# Reading a minibinder's interface with a GyrI-like protein

The target was a GyrI-like domain-containing protein from Actinomycetota: MDEVERDSIDVMFIRAADDAAEFGPAFQRLEELVGTRGRKFFGAFYPREKEYHACVQVQDADDPSAVGLESGTLPGGRYLRTRIRGEPPALYERIGPTFEELLKHATPDETRPSIEFYRRQDEIDLLLPVAASNVRPAH

The starting design was a 79-residue minibinder: MKEAMKKYFAEAVEKFSKEYIEKGASPEGVKKVVEEFTKRHEKLIDRLEKIIEDNALFVMQLHYLPEEMKSEMRKLLEQ

Predicted complex (target, then binder):
């Protein structure tokens, strides 16, 4: 795991409750509306709202309102990141336990979502937003 | 990935069916949920059988099928 500084990402998304039974239908609906070719997909969990967003990065030609998707931004800033690799489904079962481990090593910034970046079918970046640890910016 | 994902779903069907029957759902009701659920998702399952190289979004849809099915079995206890 390592600390990274990330740029914000403009997304369009389907909103789900914090209920894994809603995640599959949310991703299915997202695929139906925008397809998969050349797109970057994210999961975003908002711990205070207890809400999960199935997200796709907005591209220049996209019009989220025209396809019935909400618009939003995955906030930039400091994250604690772990990259996991493996074969599904075992890889995907590691997502939850990996976030639990990250939470042991950093104080989360609960104003930002934890992020799952589905890079490839066998590679996921898990990002925990972290509070600034410095009293002054170093960059 | 195809064999592991098929096994994953088959094991979930067995596990949750047993769990909810033990909790009081009728065996016939549970069997009907599985049959109707599988039919509803037949296109997604067929993509897996055709050995189509797909992206993470396809895998995420498959990964969450068991939780969706479990939720439908839970509703049998509310009747």
């Amino acid at each position: 795991m390592d600390e990274v500084e990330r740029d914000s990402i403009d997304v369009m998304f389907i909103r789900a409750a914090d209920d894994a039974a809603e995640f599959g239908p949310a991703f299915q609906r997202l695929e139906e509306l925008v397809g998969t070719r050349g797109r970057k997909f994210f999961g975003a969990f908002y711990p205070r709202e207890k809400e999960y967003h199935a997200c796709v990065q907005v591209q220049d030609a996209d019009d989220p309102s025209a396809v019935g998707l909400e618009s939003g931004t995955l906030p930039g800033g400091r994250y604690l990141r772990t990259r996991i690799r493996g074969e599904p489904p075992a890889l995907y079962e590691r997502i939850g336990p990996t976030f639990e481990e990250l939470l042991k090593h950093a104080t989360p910034d609960e104003t930002r979502p934890s992020i799952e970046f589905y890079r490839r079918q066998d590679e996921i970046d898990l990002l925990l937003p972290v509070a600034a640890s410095n009293v002054r910016p170093a960059h | 990935m195809k064999e592991a994902m098929k096994k994953y779903f088959a094991e979930a069907v067995e596990k949750f069916s047993k769990e909810y029957i033990e909790k009081g759902a009728s065996p016939e009701g549970v069997k009907k949920v599985v049959e109707e659920f599988t039919k509803r998702h037949e296109k997604l399952i067929d993509r897996l059988e055709k050995i189509i190289e797909d992206n993470a979004l396809f895998v995420m849809q498959l990964h969450y099928l068991p939780e969706e099915m479990k939720s439908e079995m839970r509703k049998l206890l509310e009747q």

The site centered on the target's aromatic residues F27, F41, Y92 and Y118, with polar Q28, E31 and T36 nearby. The binder laid helix 3 across this surface, while helix 1 rested against target P88 and P89.

All structures here, and all gains and losses, are computational estimates rather than measurements. Each mutant was made from, and compared with, the best design up to that point, called the baseline.

## Along helix 3

Q61F was expected to weaken the complex greatly. Binder Q61 had lain against target F27 and Q28 and hydrogen-bonded to E31. With phenylalanine there, the binder could not be placed reliably. A ring cannot replace that hydrogen bond, and its bulk probably suited this polar edge poorly.

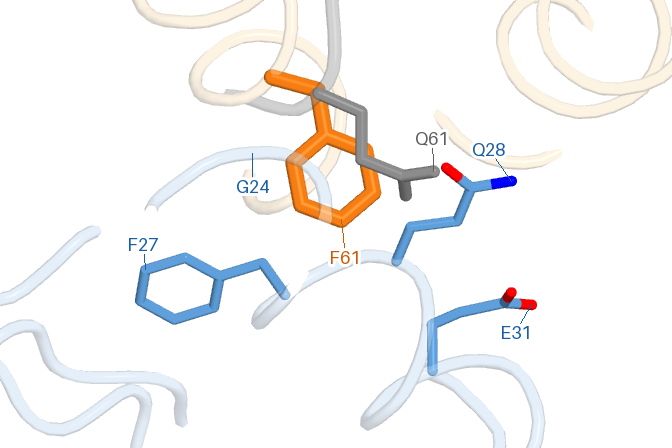
Q61F near target G24, F27, Q28 and E31, with the old side chain gray, the new one orange and target residues blue. Each close-up shows one of several predicted models, with close polar atoms joined by dashes; the discussion ignores those that don't recur across predictions.

Carrying E67R, the binder formed a weaker predicted interaction than the baseline. Binder E67 had touched target A20, and the mutant had no dependable binding geometry. The substitution reversed a charge, but a contact with alanine does not explain why that should matter.

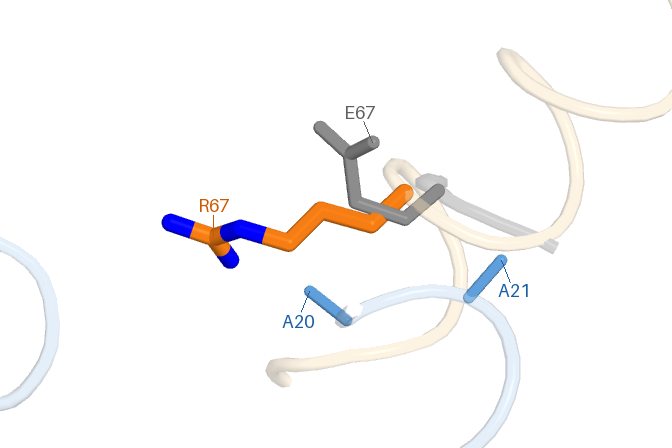
E67R beside target A20 and A21.

For L57P, predicted binding was higher, and this mutant became the baseline. Binder L57 had contacted target F27, E31, T36 and F41. Proline kept all but F27, which binder Q61 also stopped touching, so the contacts do not explain the gain. Proline often fits well in a helix's first turn, and it may have steadied the start of helix 3.

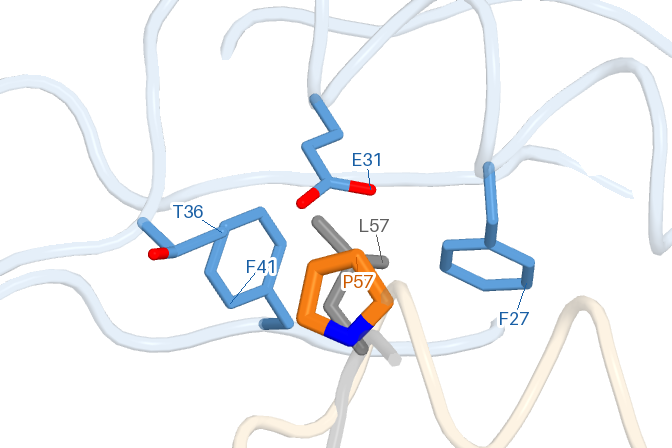
L57P among target F27, E31, T36 and F41.

## The loop and the flanking contacts

The next model carried N55V, which appeared to impair binding severely. Binder N55, in the loop leading into helix 3, had rested on target T36, whereas the valine mutant found no convincing placement. Asparagine is polar and tolerates backbone shapes that branched valine resists, and either property could have mattered.

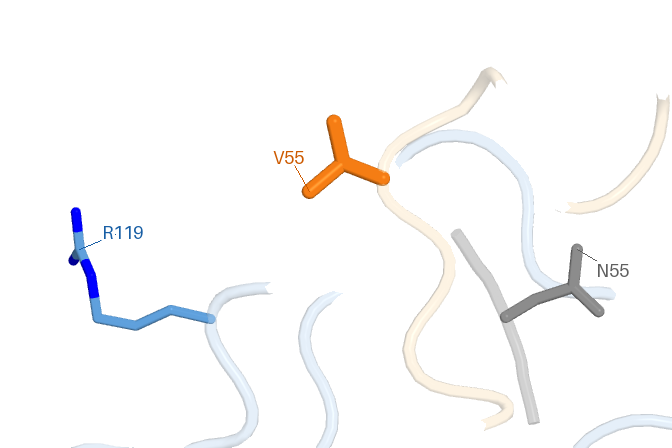
N55V near target R119, with the previous binder overlaid on the mutant's pose.

After M1W+R47Y+E67D, computed affinity was far lower. Binder M1 had contacted target E87 and P88, with a backbone hydrogen bond to E87. Binder R47, in helix 2, had formed a salt bridge with target E31, and binder E67 had met target A20. The new arrangement was uncertain. Losing the salt bridge was a plausible cost, but its effect could not be separated from the others.

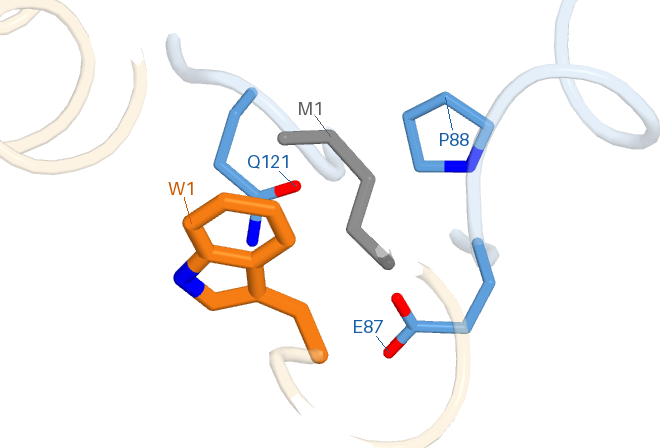
M1W beside target E87, P88 and Q121.

Y64F was predicted to weaken the complex. At this helix 3 position, both rings lay against target A20 and F23, although binder Y8 lost a contact with target E93 elsewhere. The substitution removed only a hydroxyl, which suggests that the group helped, though the local contacts did not show how.

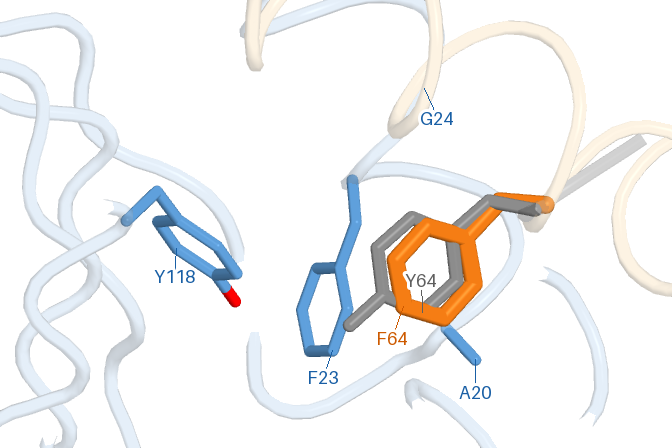
Y64F with target A20, F23, G24 and Y118.

With M5F+P57L+F58L, the modeled interaction was much weaker than the baseline's. Binder M5 had sat on target P88 and P89, and binder P57 on target E31, T36 and F41, while binder F58 had only grazed target E31. No trustworthy pose emerged. Undoing the favorable proline probably contributed, though the other substitutions may also have hurt.

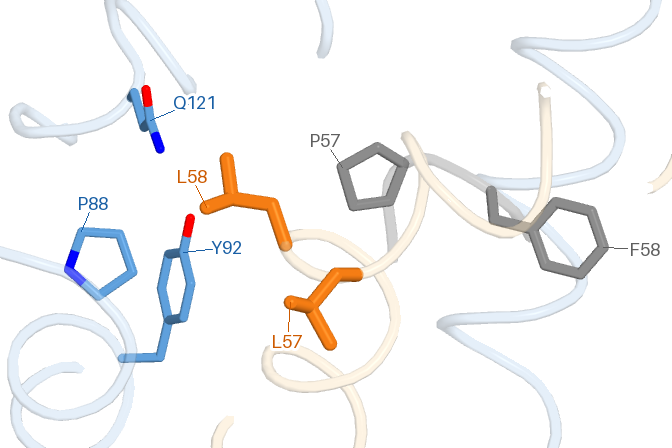
P57L and F58L with target P88, Y92 and Q121, the previous binder overlaid on the mutant's pose.

For N55L, computed binding fell sharply. Binder N55 had touched target T36, but the mutant's placement was too uncertain to assign contacts. Leucine is close to asparagine in size and lacks valine's branch next to the backbone. That both fared badly pointed to a need for asparagine's polarity or its backbone preferences.

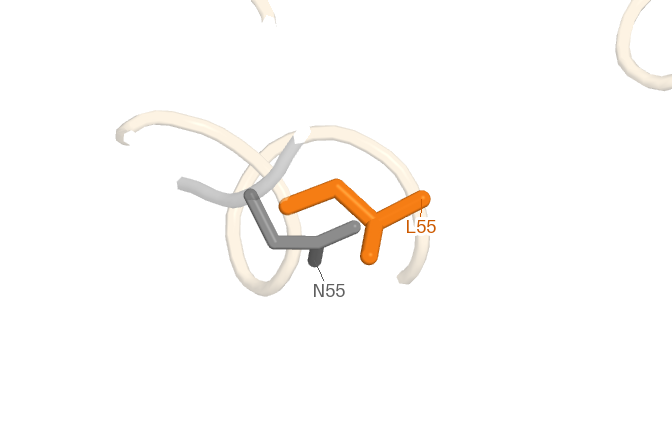
N55L, with the previous binder overlaid on the mutant's pose.

When M5D was modeled, it appeared to impair binding heavily. In helix 1, binder M5 had covered the nonpolar rings of target P88 and P89, and the mutant had no well-defined pose. Short, charged aspartate was probably a poor partner for those rings, and it is also less comfortable in a helix than methionine.

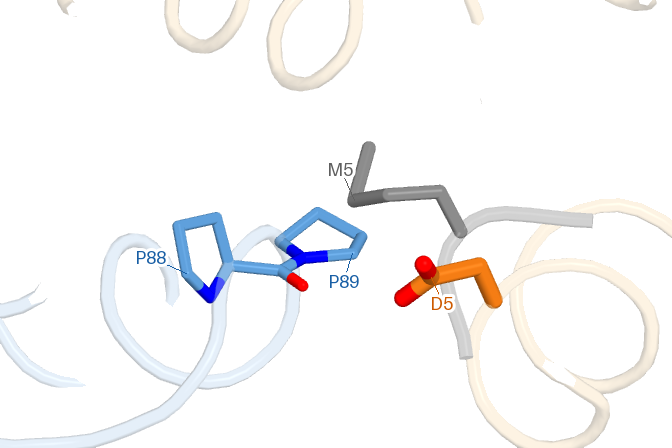
M5D beside target P88 and P89.

After E53R+N55Y+Y64L, predicted affinity was much lower. Binder E53, in the loop, had made no consistent contact, whereas binder N55 had met target T36 and binder Y64 had met target A20 and F23. The mutant could not be positioned with confidence. Positions 55 and 64 had each been sensitive alone, making them the likelier sources of the loss.

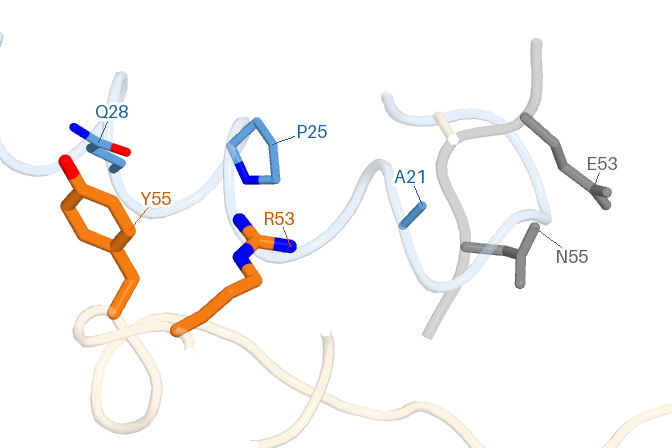
N55Y and E53R with target A21, P25 and Q28, the previous binder overlaid on the mutant's pose.

## Around target Q121 and the aromatic patch

D54T was expected to strengthen the complex greatly, and it joined L57P in the baseline. Binder D54, in the loop, had only brushed target Q121, but threonine hydrogen-bonded to it. Farther along, binder E68 gained a contact with target A21. The small polar side chain may have secured the loop and helped seat the helix that followed.

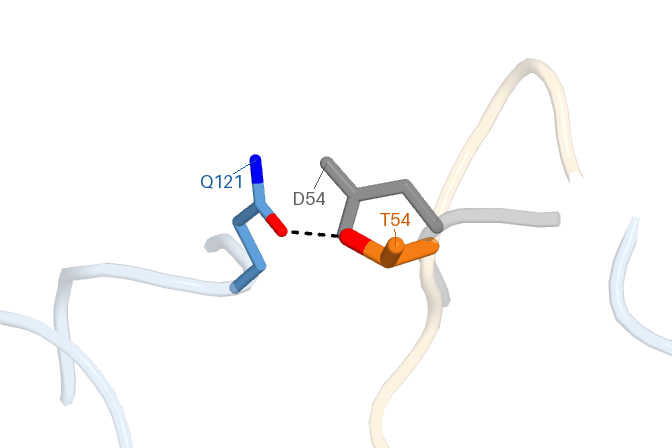
D54T beside target Q121.

Carrying T54D+A56I+M60L, the binder formed a stronger predicted interaction, and all three substitutions were carried forward. The restored binder D54 now lay against target Q121 and hydrogen-bonded to its backbone. Binder A56 had touched only target Y118, whereas isoleucine also reached target F41 and R120. Binder L60 kept methionine's contacts with target F27, Y92 and Y118.

The neighbors adjusted too. Binder N55 left target T36, gaining a hydrogen bond to target E31 and a backbone hydrogen bond to target Q121. Binder V59 also reached Q121, while binder Q61 lost its bond to E31. Fuller coverage of the aromatic patch by isoleucine is a reasonable explanation, but A56I and M60L were never tried separately.

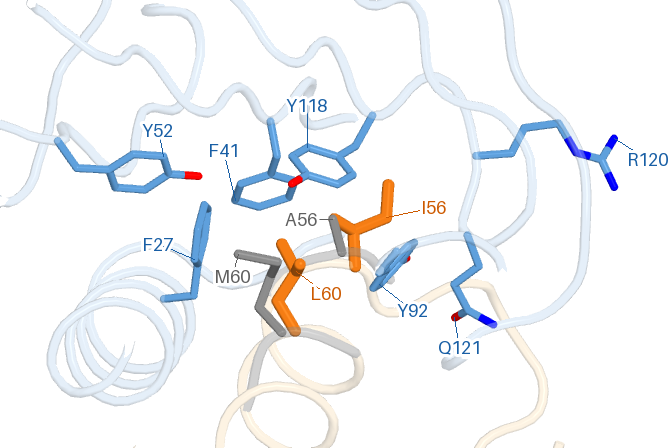
M60L and A56I among target F27, F41, Y52, Y92, Y118, R120 and Q121.

For D54L+I56L+L60I, modeled binding was far lower. Binder L54 still touched target Q121 but lost the hydrogen bond, binder L56 no longer reached target F41, and binder I60 kept the same aromatic partners. Binder N55 and V59 lost their links to target Q121, and binder Y8 lost target E93. Binder N55 did regain target T36, and binder Q61 its bond to target E31. A looser hold around Q121 and a poorer shape fit may both have contributed, with no single substitution isolated.

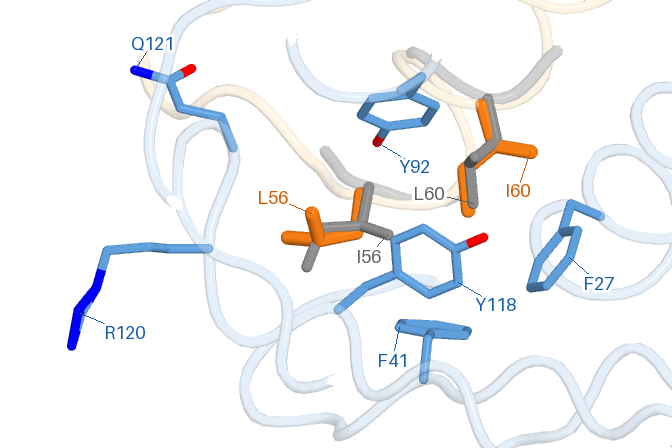
I56L and L60I among target F27, F41, Y92, Y118, R120 and Q121.

Modeled alone, P57L appeared to damage binding severely. In this baseline, binder P57 had contacted target F27, E31, T36 and F41, and leucine left the pose unresolved. Leucine had reached those same residues in the starting design, so proline's advantage more likely lay in its compact shape or constrained backbone.

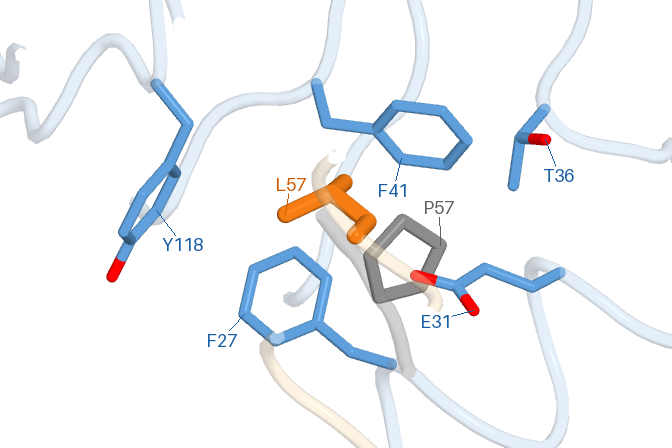
P57L among target F27, E31, T36, F41 and Y118.

## The rim of the site

After H63I, expected affinity dropped steeply. Binder H63, in helix 3, had nestled against target P89, Y92 and E93 and hydrogen-bonded to E93. The mutant yielded no credible binding arrangement. Histidine offers both a flat ring and polar nitrogens, a combination that probably suited this partly aromatic, partly acidic surface better than isoleucine did.

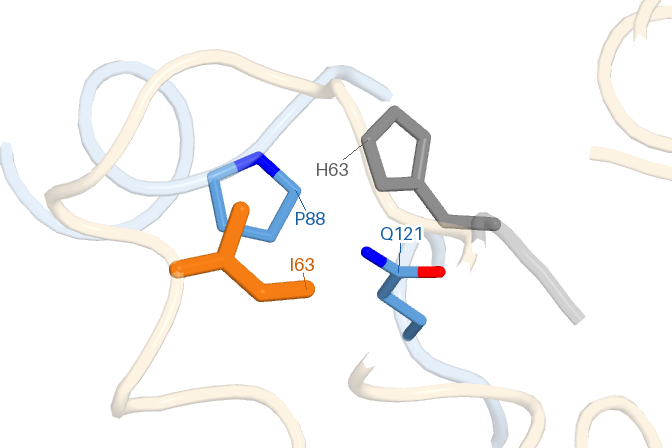
H63I with target P88 and Q121, the previous binder overlaid on the mutant's pose.

A4L+E53S+N55M was predicted to weaken the complex greatly. Binder A4, in helix 1, had only skimmed target P88 and P89, as binder E53 had target Q121. Binder N55 had hydrogen-bonded to target E31 and, through its own backbone, to target Q121. The new contacts could not be established. Methionine cannot reproduce asparagine's side-chain hydrogen bonding, which fits the earlier losses at position 55, although the other substitutions may have shared the blame.

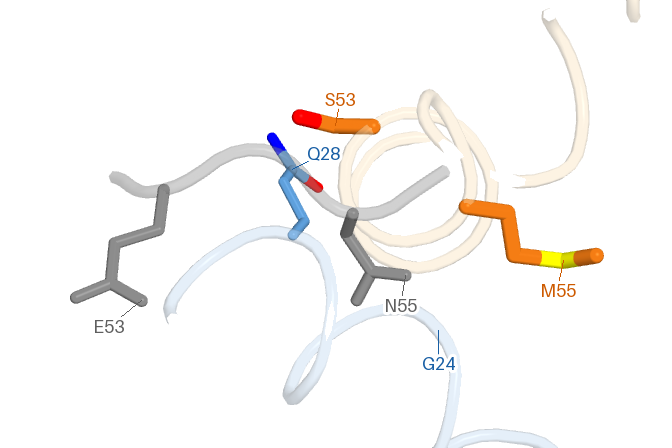
N55M and E53S with target G24 and Q28, the previous binder overlaid on the mutant's pose.

## The interface as a whole

The best design overall came from the T54D+A56I+M60L mutant. It differed from the start by A56I+L57P+M60L and was predicted to bind far better.

Its sequence was: MKEAMKKYFAEAVEKFSKEYIEKGASPEGVKKVVEEFTKRHEKLIDRLEKIIEDNIPFVLQLHYLPEEMKSEMRKLLEQ

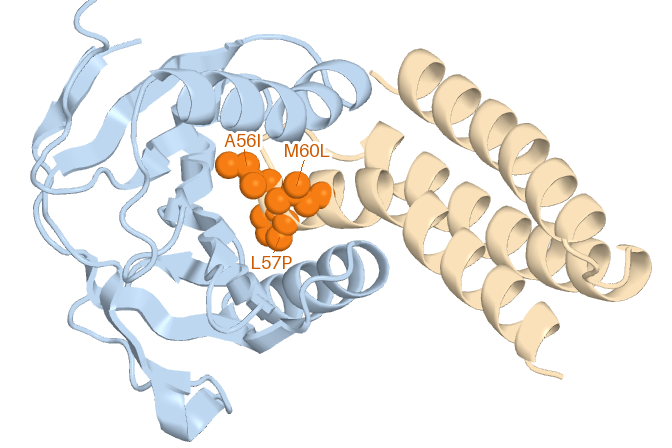
The final complex, with the target pale blue, the binder pale orange and side chains that differ from the start shown as orange spheres.

The predictions favored a closely fitted nonpolar face at the start of binder helix 3, covering target F27, F41, Y92 and Y118. Proline at binder position 57 had the clearest support, outperforming leucine in both directions of the swap. Isoleucine at 56 and leucine at 60 were favored as a pair.

Around that core, the models preferred hydrogen-bonding side chains on the binder: threonine or aspartate at 54 for target Q121, asparagine at 55 for target E31, glutamine at 61 for target Q28, and histidine at 63 for target E93. They also favored keeping binder M5 against the target's prolines, along with tyrosine at 64 and glutamate at 67 near target A20. The changes to avoid were nonpolar replacements at binder positions 55, 61 and 63, aspartate at 5, arginine at 67, and removal of the hydroxyl at 64.